# Designing a nanobody against TBCC domain-containing protein 1

The target is the C-CAP/cofactor C-like domain of *Xenopus laevis* TBCC domain-containing protein 1.

Target sequence: PHTHRMVVMSQISKQTLAKSSKTLVDARVKIHRCSDCYIYLLSPLRSVTVEKCQNCTIILGPVQTVLHIQMCYNVKIIAVCQRLSLLSTTNCTFHILTPTRPLFYCGNQGAVLAPFHIRYSMLEDHMAQTGL

Starting nanobody, numbered sequentially: QVQLQESGGGLVQPGGSLRLSCAASGFTLSDAVMSWVRQAPGEGREWVSGIFDIIGFIDYADSVKGRFTIARDNVKNTLYLLMDSLKSDDTAVYYCAKTDVDDGDDPFSSLRSWGQGTQVTVSS

Here is the predicted structure of the unmutated complex.
């Protein structure tokens, strides 16, 4: 299809969610106002925005375009992405593999960049599908 | 049929150690996201630790880092929580939880299974 599916995960708390669904392939994902969650999205993705989340750990398949994090507190992100973009993050940790320089917009405090350290069986195939 | 059976709880003094076990049947433990979650009297459930072998990921709540270790034995299909330097605040029922990696079309459907829990009491 020519249209990228939009998936919104909003207002989830104290949950563990793990997905490797075909509906996530090449999707535009927004993770919004989630707290105290572990979220695993193990599919190749078009773009991801994480906004207003706190105390979450988010593990993603390769993100083809932009992984954008804004207004987050104590969030850990693990991903391969084309571009990492940060706005107003506090005490967040980014285990990122990316071919571009991360973009730090205003308001970031205590951001930590760390090595990408996970693998799963389809990771190399998903990286190929996303050009990463 | 998925079953999770916790054991190894008991009464210990502060500073003591316990090893909790979660025997799993009906699935291969390393294929799922496995977690320990605890519930103290009068409180909600608190995530303690998790392991996802397929991606090589282990994590702990800040309150237990450096004191607790999650481990598994894939031959016995058993998950462990090794608890050292126990404090009174660790008193709770400890649950083993399984979260499936879901490949269905519903983006919010992740099936979760729970054991019945094992009591850990830390008091003098």
């Amino acid at each position: 299809p020519h249209t990228h599916r939009m998936v919104v995960m909003s207002q989830i708390s104290k949950q563990t969610l793990a997905k490797s669904s075909k509906t996530l392939v090449d999707a535009r994902v927004k993770i919004h106002r989630c707290s105290d969650c572990y979220i695993y999205l193990l599919s190749p993705l078009r773009s991801v925005t994480v906004e207003k989340c706190q105390n979450c750990t988010i593990i993603l398949g390769p993100v083809q375009t932009v992984l954008h994090i804004q207004m987050c507190y104590n969030v850990k992100i693990i991903a391969v992405c084309q571009r990492l973009s940060l706005l107003s993050t506090t005490n967040c940790t980014f285990h990122i593999l990316t071919p571009t320089r991360p973009l730090f917009y205003c308001g970031n405090q205590g951001a930590v960049l760390a090595p990408f350290h996970i693998r799963y069986s389809m990771l190399e195939d998903h990286m190929a599908q996303t050009g990463l | 049929q998925v079953q999770l059976q916790e054991s190894g709880g008991g009464l210990v003094q502060p500073g003591g150690s316990l090893r909790l076990s979660c025997a799993a049947s009906g699935f291969t433990l390393s294929d799922a996201v496995m977690s320990w979650v605890r519930q103290a009297p009068g409180e909600g459930r608190e995530w303690v630790s998790g392991i996802f072998d397929i991606i090589g990921f282990i994590d702990y709540a800040d309150s237990v880092k450096g004191r607790f270790t999650i481990a598994r034995d894939n031959v016995k299909n058993t998950l462990y929580l090794l608890m050292d330097s126990l404090k009174s605040d660790d008193t709770a029922v400890y649950y083993c939880a399984k979260t499936d990696v879901d490949d269905g079309d519903d983006p919010f459907s992740s099936l979760r299974s729970w054991g019945q829990g094992t009591q850990v009491t830390v008091s003098s």

All structures and binding effects here are computed predictions, not measurements.

## The CDR3 loop

In the binder's CDR3, Asp106 makes a backbone hydrogen bond with target Lys19, Phe108 rests against target Val8, Met9 and Ile12, and Ser109 grazes Lys19. What are Asp106 to Trp, Phe108 to Asn and Ser109 to Trp likely to do to binding?

Prediction: Likely enhance it, and this becomes the working design. Trp106 covers target Val7, Met9 and Lys19, while Trp109 covers Met9, Leu17, Ala18 and Lys19. Backbone hydrogen bonds join Trp106 to target Thr23 and Asn108 to Lys19, though binder Ser110 leaves Leu17. The large rings probably bury more nonpolar surface, but no replacement can be credited alone.

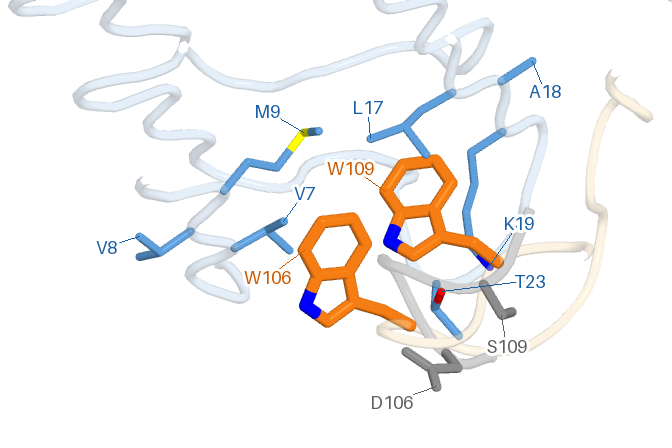
Asp106 to Trp and Ser109 to Trp (old side chains gray, new orange), with target Val7, Met9, Leu17, Lys19 and neighbors in blue. Each close-up shows one of several predicted models, with close polar atoms joined by dashes; only those that persist from model to model count as bonds in the text.

Binder Arg112 only brushes target Lys14, Gln15 and Thr16. Before it goes on an order sheet, does Arg112 to Tyr hurt binding?

Prediction: Yes, binding suffers badly, and no reliable pose emerges. Such light contacts do not explain the loss.

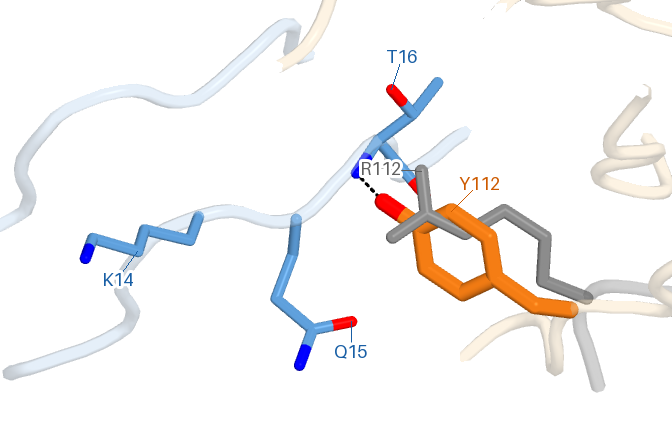
Arg112 to Tyr beside target Lys14, Gln15 and Thr16.

## Where CDR2 and CDR3 meet the target

Binder Asp59 hydrogen-bonds to target Tyr38 and forms a salt bridge with Lys76. Binder Asp102 pairs with target Lys19 and bonds backbone to backbone with Ala18 and Ser20. Which binds more strongly, the working design or a variant with Asp59 to Val and Asp102 to Tyr?

Prediction: The working design, by far. The variant cannot be placed with confidence, plausibly because both lysines lose their negative partners.

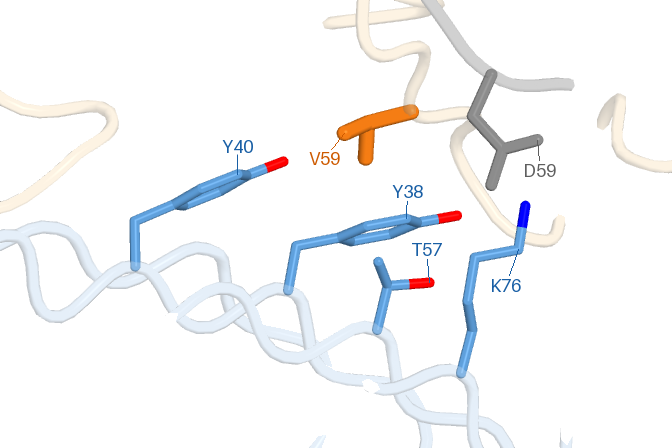
Asp59 to Val with target Tyr38, Tyr40, Thr57 and Lys76.

Binder Phe57 lies against target Tyr38, Tyr40, Thr57, Ile59 and Ile78. In CDR3, Asp100 skims target Ala18, and Val101 contacts Ala18 through Ser20. True or false: Phe57 to Ile, Asp100 to Ser and Val101 to Ser leave binding about equal?

Prediction: False; the variant binds far worse, with an uncertain pose. Smaller side chains at 57 and 101 may leave gaps in the packing.

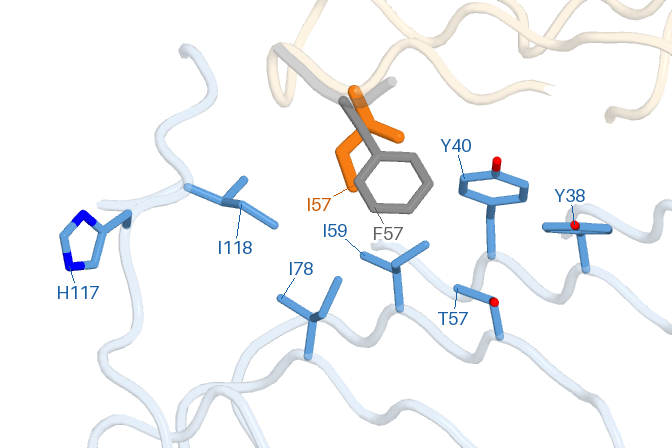
Phe57 to Ile among target residues including Tyr38, Tyr40, Ile59 and Ile78.

Binder Phe52 touches target Tyr40 and Leu42, adjoining Phe57's patch, while binder Gly104 makes backbone hydrogen bonds with target Lys19 and Ser21. If the working design acquires Phe52 to Tyr, Phe57 to Tyr and Gly104 to Gln, which way does binding move?

Prediction: Sharply downward, most likely, with no dependable pose. The new hydroxyls may be costly to bury, or glutamine may strain the loop.

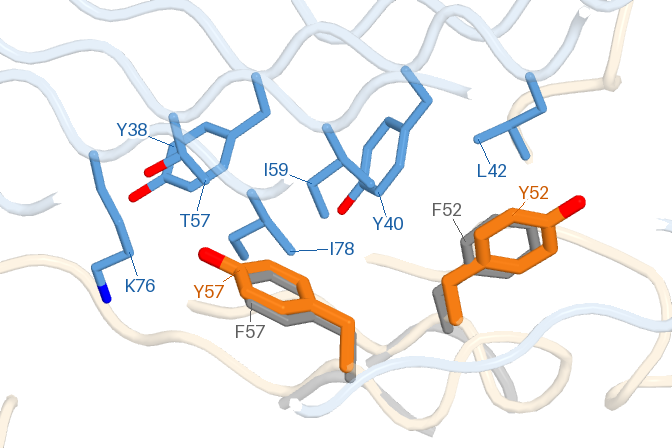
Phe52 to Tyr and Phe57 to Tyr near target Tyr38, Tyr40, Leu42 and Ile78.

Binder Thr99, in CDR3, sits against target Thr16. Does Thr99 to Tyr leave affinity intact?

Prediction: No, affinity drops steeply. The new contacts are uncertain, but the ring is probably too bulky for threonine's place.

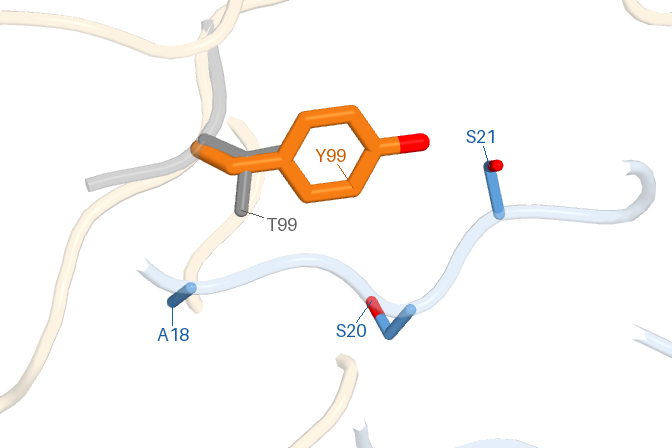
Thr99 to Tyr near target Ala18, Ser20 and Ser21, with the old binder overlaid on the new pose.

Binder Ile54 grazes target Arg119 and Tyr120, just as binder Asp100 does Ala18, and Asp103 does Ser20 and Ser21. What are Ile54 to Glu, Asp100 to Tyr and Asp103 to Met likely to do to binding?

Prediction: Likely diminish it greatly. No convincing pose forms, and the faint original contacts offer no explanation.

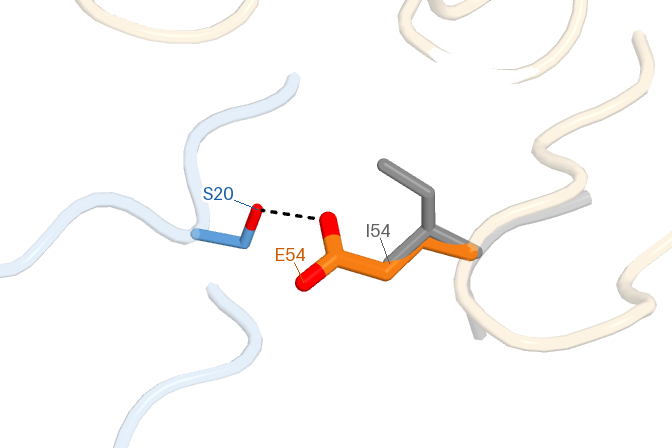
Ile54 to Glu with target Ser20, the old binder overlaid on the new pose.

Binder Ile55 nestles among target Tyr40, Ile59, Ile118, Arg119 and Tyr120, bonding to Arg119's backbone, while binder Asp59 holds target Tyr38 and Lys76. Before ordering, should we expect Ile55 to Glu with Asp59 to Leu to hurt binding?

Prediction: Yes, severely, and the pose becomes unreliable. The pair probably puts a charge into a largely nonpolar patch while removing a salt bridge.

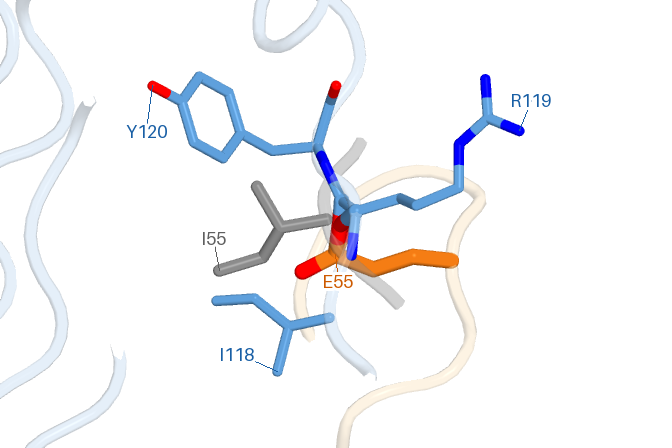
Ile55 to Glu near target Ile118, Arg119 and Tyr120, the old binder overlaid on the new pose.

Binder Ile54 skims target Arg119 and Tyr120, and binder Trp106 covers target Val7, Met9 and Lys19. How does Ile54 to Leu with Trp106 to Asp rank against the working design?

Prediction: The working design binds more strongly. Leu54 stays peripheral, and Asp106 scarcely reaches Lys19. Binder Ile55 and Gly104 lose some contacts, while Asp105 gains a hydrogen bond to target Thr23 and Arg112 settles against Thr16. Losing tryptophan's broad packing is the likelier cause, though it is not isolated.

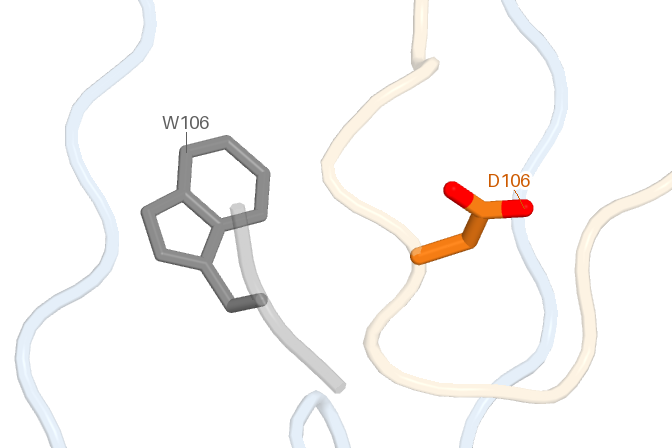
Trp106 to Asp, the old binder overlaid on the new pose, with no target residue near enough to draw.

Binder Ser35, in CDR1, brushes target Thr16, while binder Ile55 and Trp106 occupy the patches around target Tyr40 and Met9. True or false: Ser35 to Leu, Ile55 to Tyr and Trp106 to Phe leave binding about equal?

Prediction: False; binding is much weaker, with no trustworthy pose. Crowding at 35 or 55, or the smaller ring at 106, could be responsible.

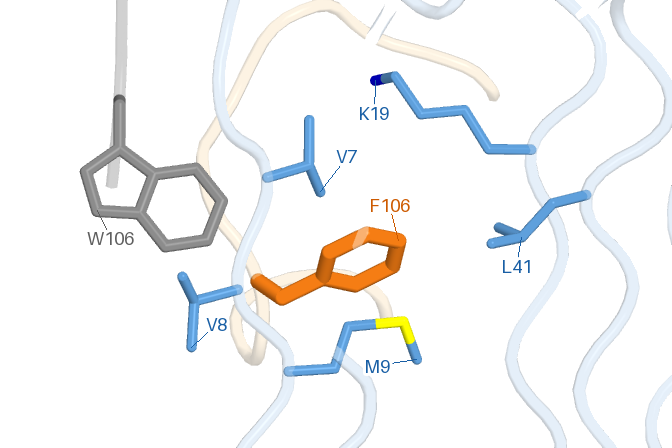
Trp106 to Phe near target Val7, Val8, Met9, Lys19 and Leu41, the old binder overlaid on the new pose.

## The edges of the interface

Binder Ile54 lightly touches target Arg119 and Tyr120, and binder Asp100 just reaches target Ala18. If the working design takes on Ile54 to Gly and Asp100 to Pro, where does binding go?

Prediction: Far upward, most likely, and both replacements join the working design. The contacts stay faint and do not explain the gain. Proline may steady CDR3, or glycine may ease a turn in CDR2.

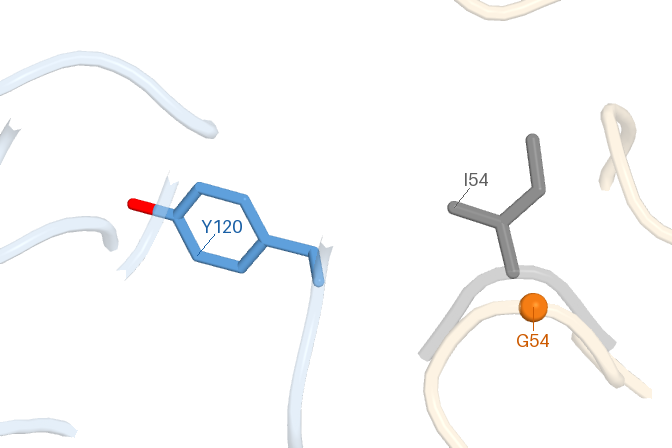
Ile54 to Gly beside target Tyr120.

Binder Leu111, in CDR3, has no lasting contact with the target. Does Leu111 to Lys leave affinity unchanged?

Prediction: No, affinity rises slightly, and the replacement is kept. Lys111 also makes no consistent contact, so the interface offers no clear reason.

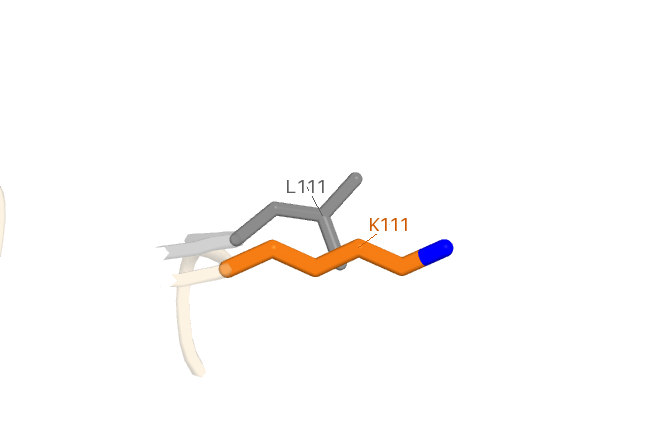
Leu111 to Lys, with no target residue near enough to draw.

## Around target Lys19

Binder Gly104 makes backbone hydrogen bonds with target Lys19 and Ser21. What is Gly104 to Asp likely to do to binding?

Prediction: Likely diminish it, so glycine stays. Both bonds persist, but binder Val101 loses target Ser20, and Trp106 trades target Leu24 for Val8. A side chain here may distort the loop, which also fits the earlier design containing Gln104.

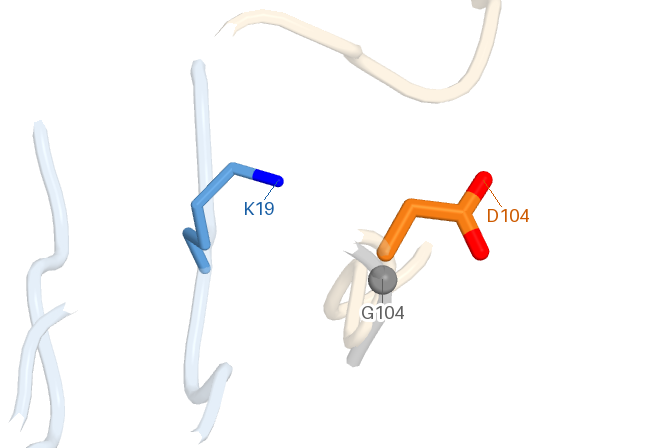
Gly104 to Asp beside target Lys19.

Binder Asp102 engages target Lys19 and the backbone of Ala18 and Ser20, while Asp103 brushes Ser20 and Ser21. Before an order goes in, does Asp102 to Tyr with Asp103 to His hurt binding?

Prediction: Yes, heavily, leaving no credible pose. Both designs containing Tyr102 fare badly, suggesting that the salt bridge matters, although each carries another replacement.

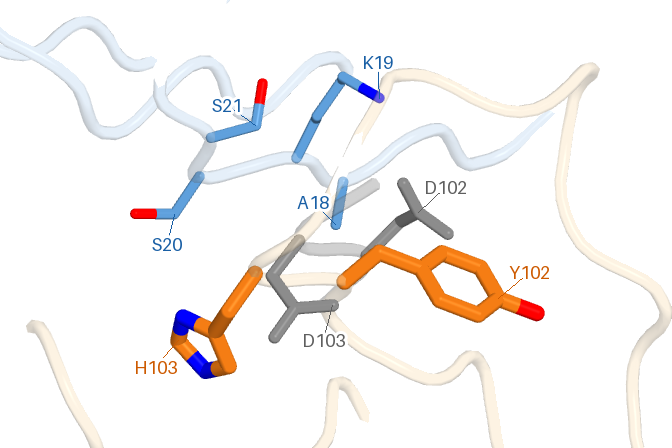
Asp102 to Tyr and Asp103 to His with target Ala18, Lys19, Ser20 and Ser21.

## The whole interface

The best design carries Gly54, Pro100, Trp106, Asn108, Trp109 and Lys111. It has a confidently modelled interface and is predicted to bind far better than the start.

Final sequence: QVQLQESGGGLVQPGGSLRLSCAASGFTLSDAVMSWVRQAPGEGREWVSGIFDGIGFIDYADSVKGRFTIARDNVKNTLYLLMDSLKSDDTAVYYCAKTPVDDGDWPNWSKRSWGQGTQVTVSS

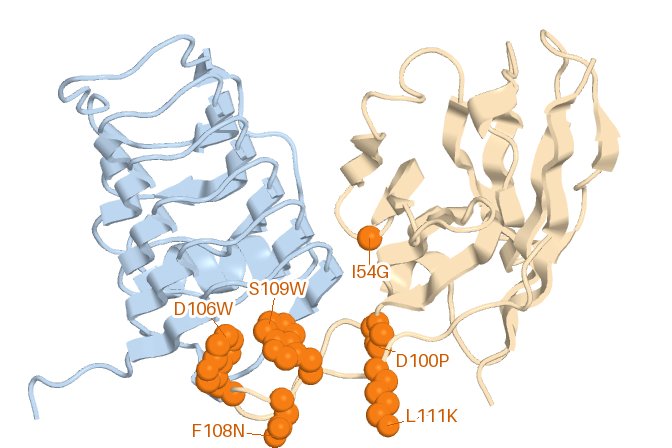
The final complex, target pale blue and binder pale orange, with side chains changed from the start as orange spheres.

In the binder's CDR2, the predictions favor nonpolar Phe52, Ile55 and Phe57 around target Tyr40, with acidic Asp59 facing target Tyr38 and Lys76. In CDR3, they favor compact Thr99 and Val101, acidic Asp102 beside target Lys19, glycine at 104, and large aromatic rings at 106 and 109 over target Met9 and Lys19. Gly54 and Pro100 are favored as a pair, perhaps for loop shape.

Single replacements argue against tyrosine at binder positions 99 and 112 and aspartate at 104. Less directly, the combined designs argue against removing the salt bridges, shrinking Trp106, or adding polarity or bulk to CDR2's nonpolar contacts.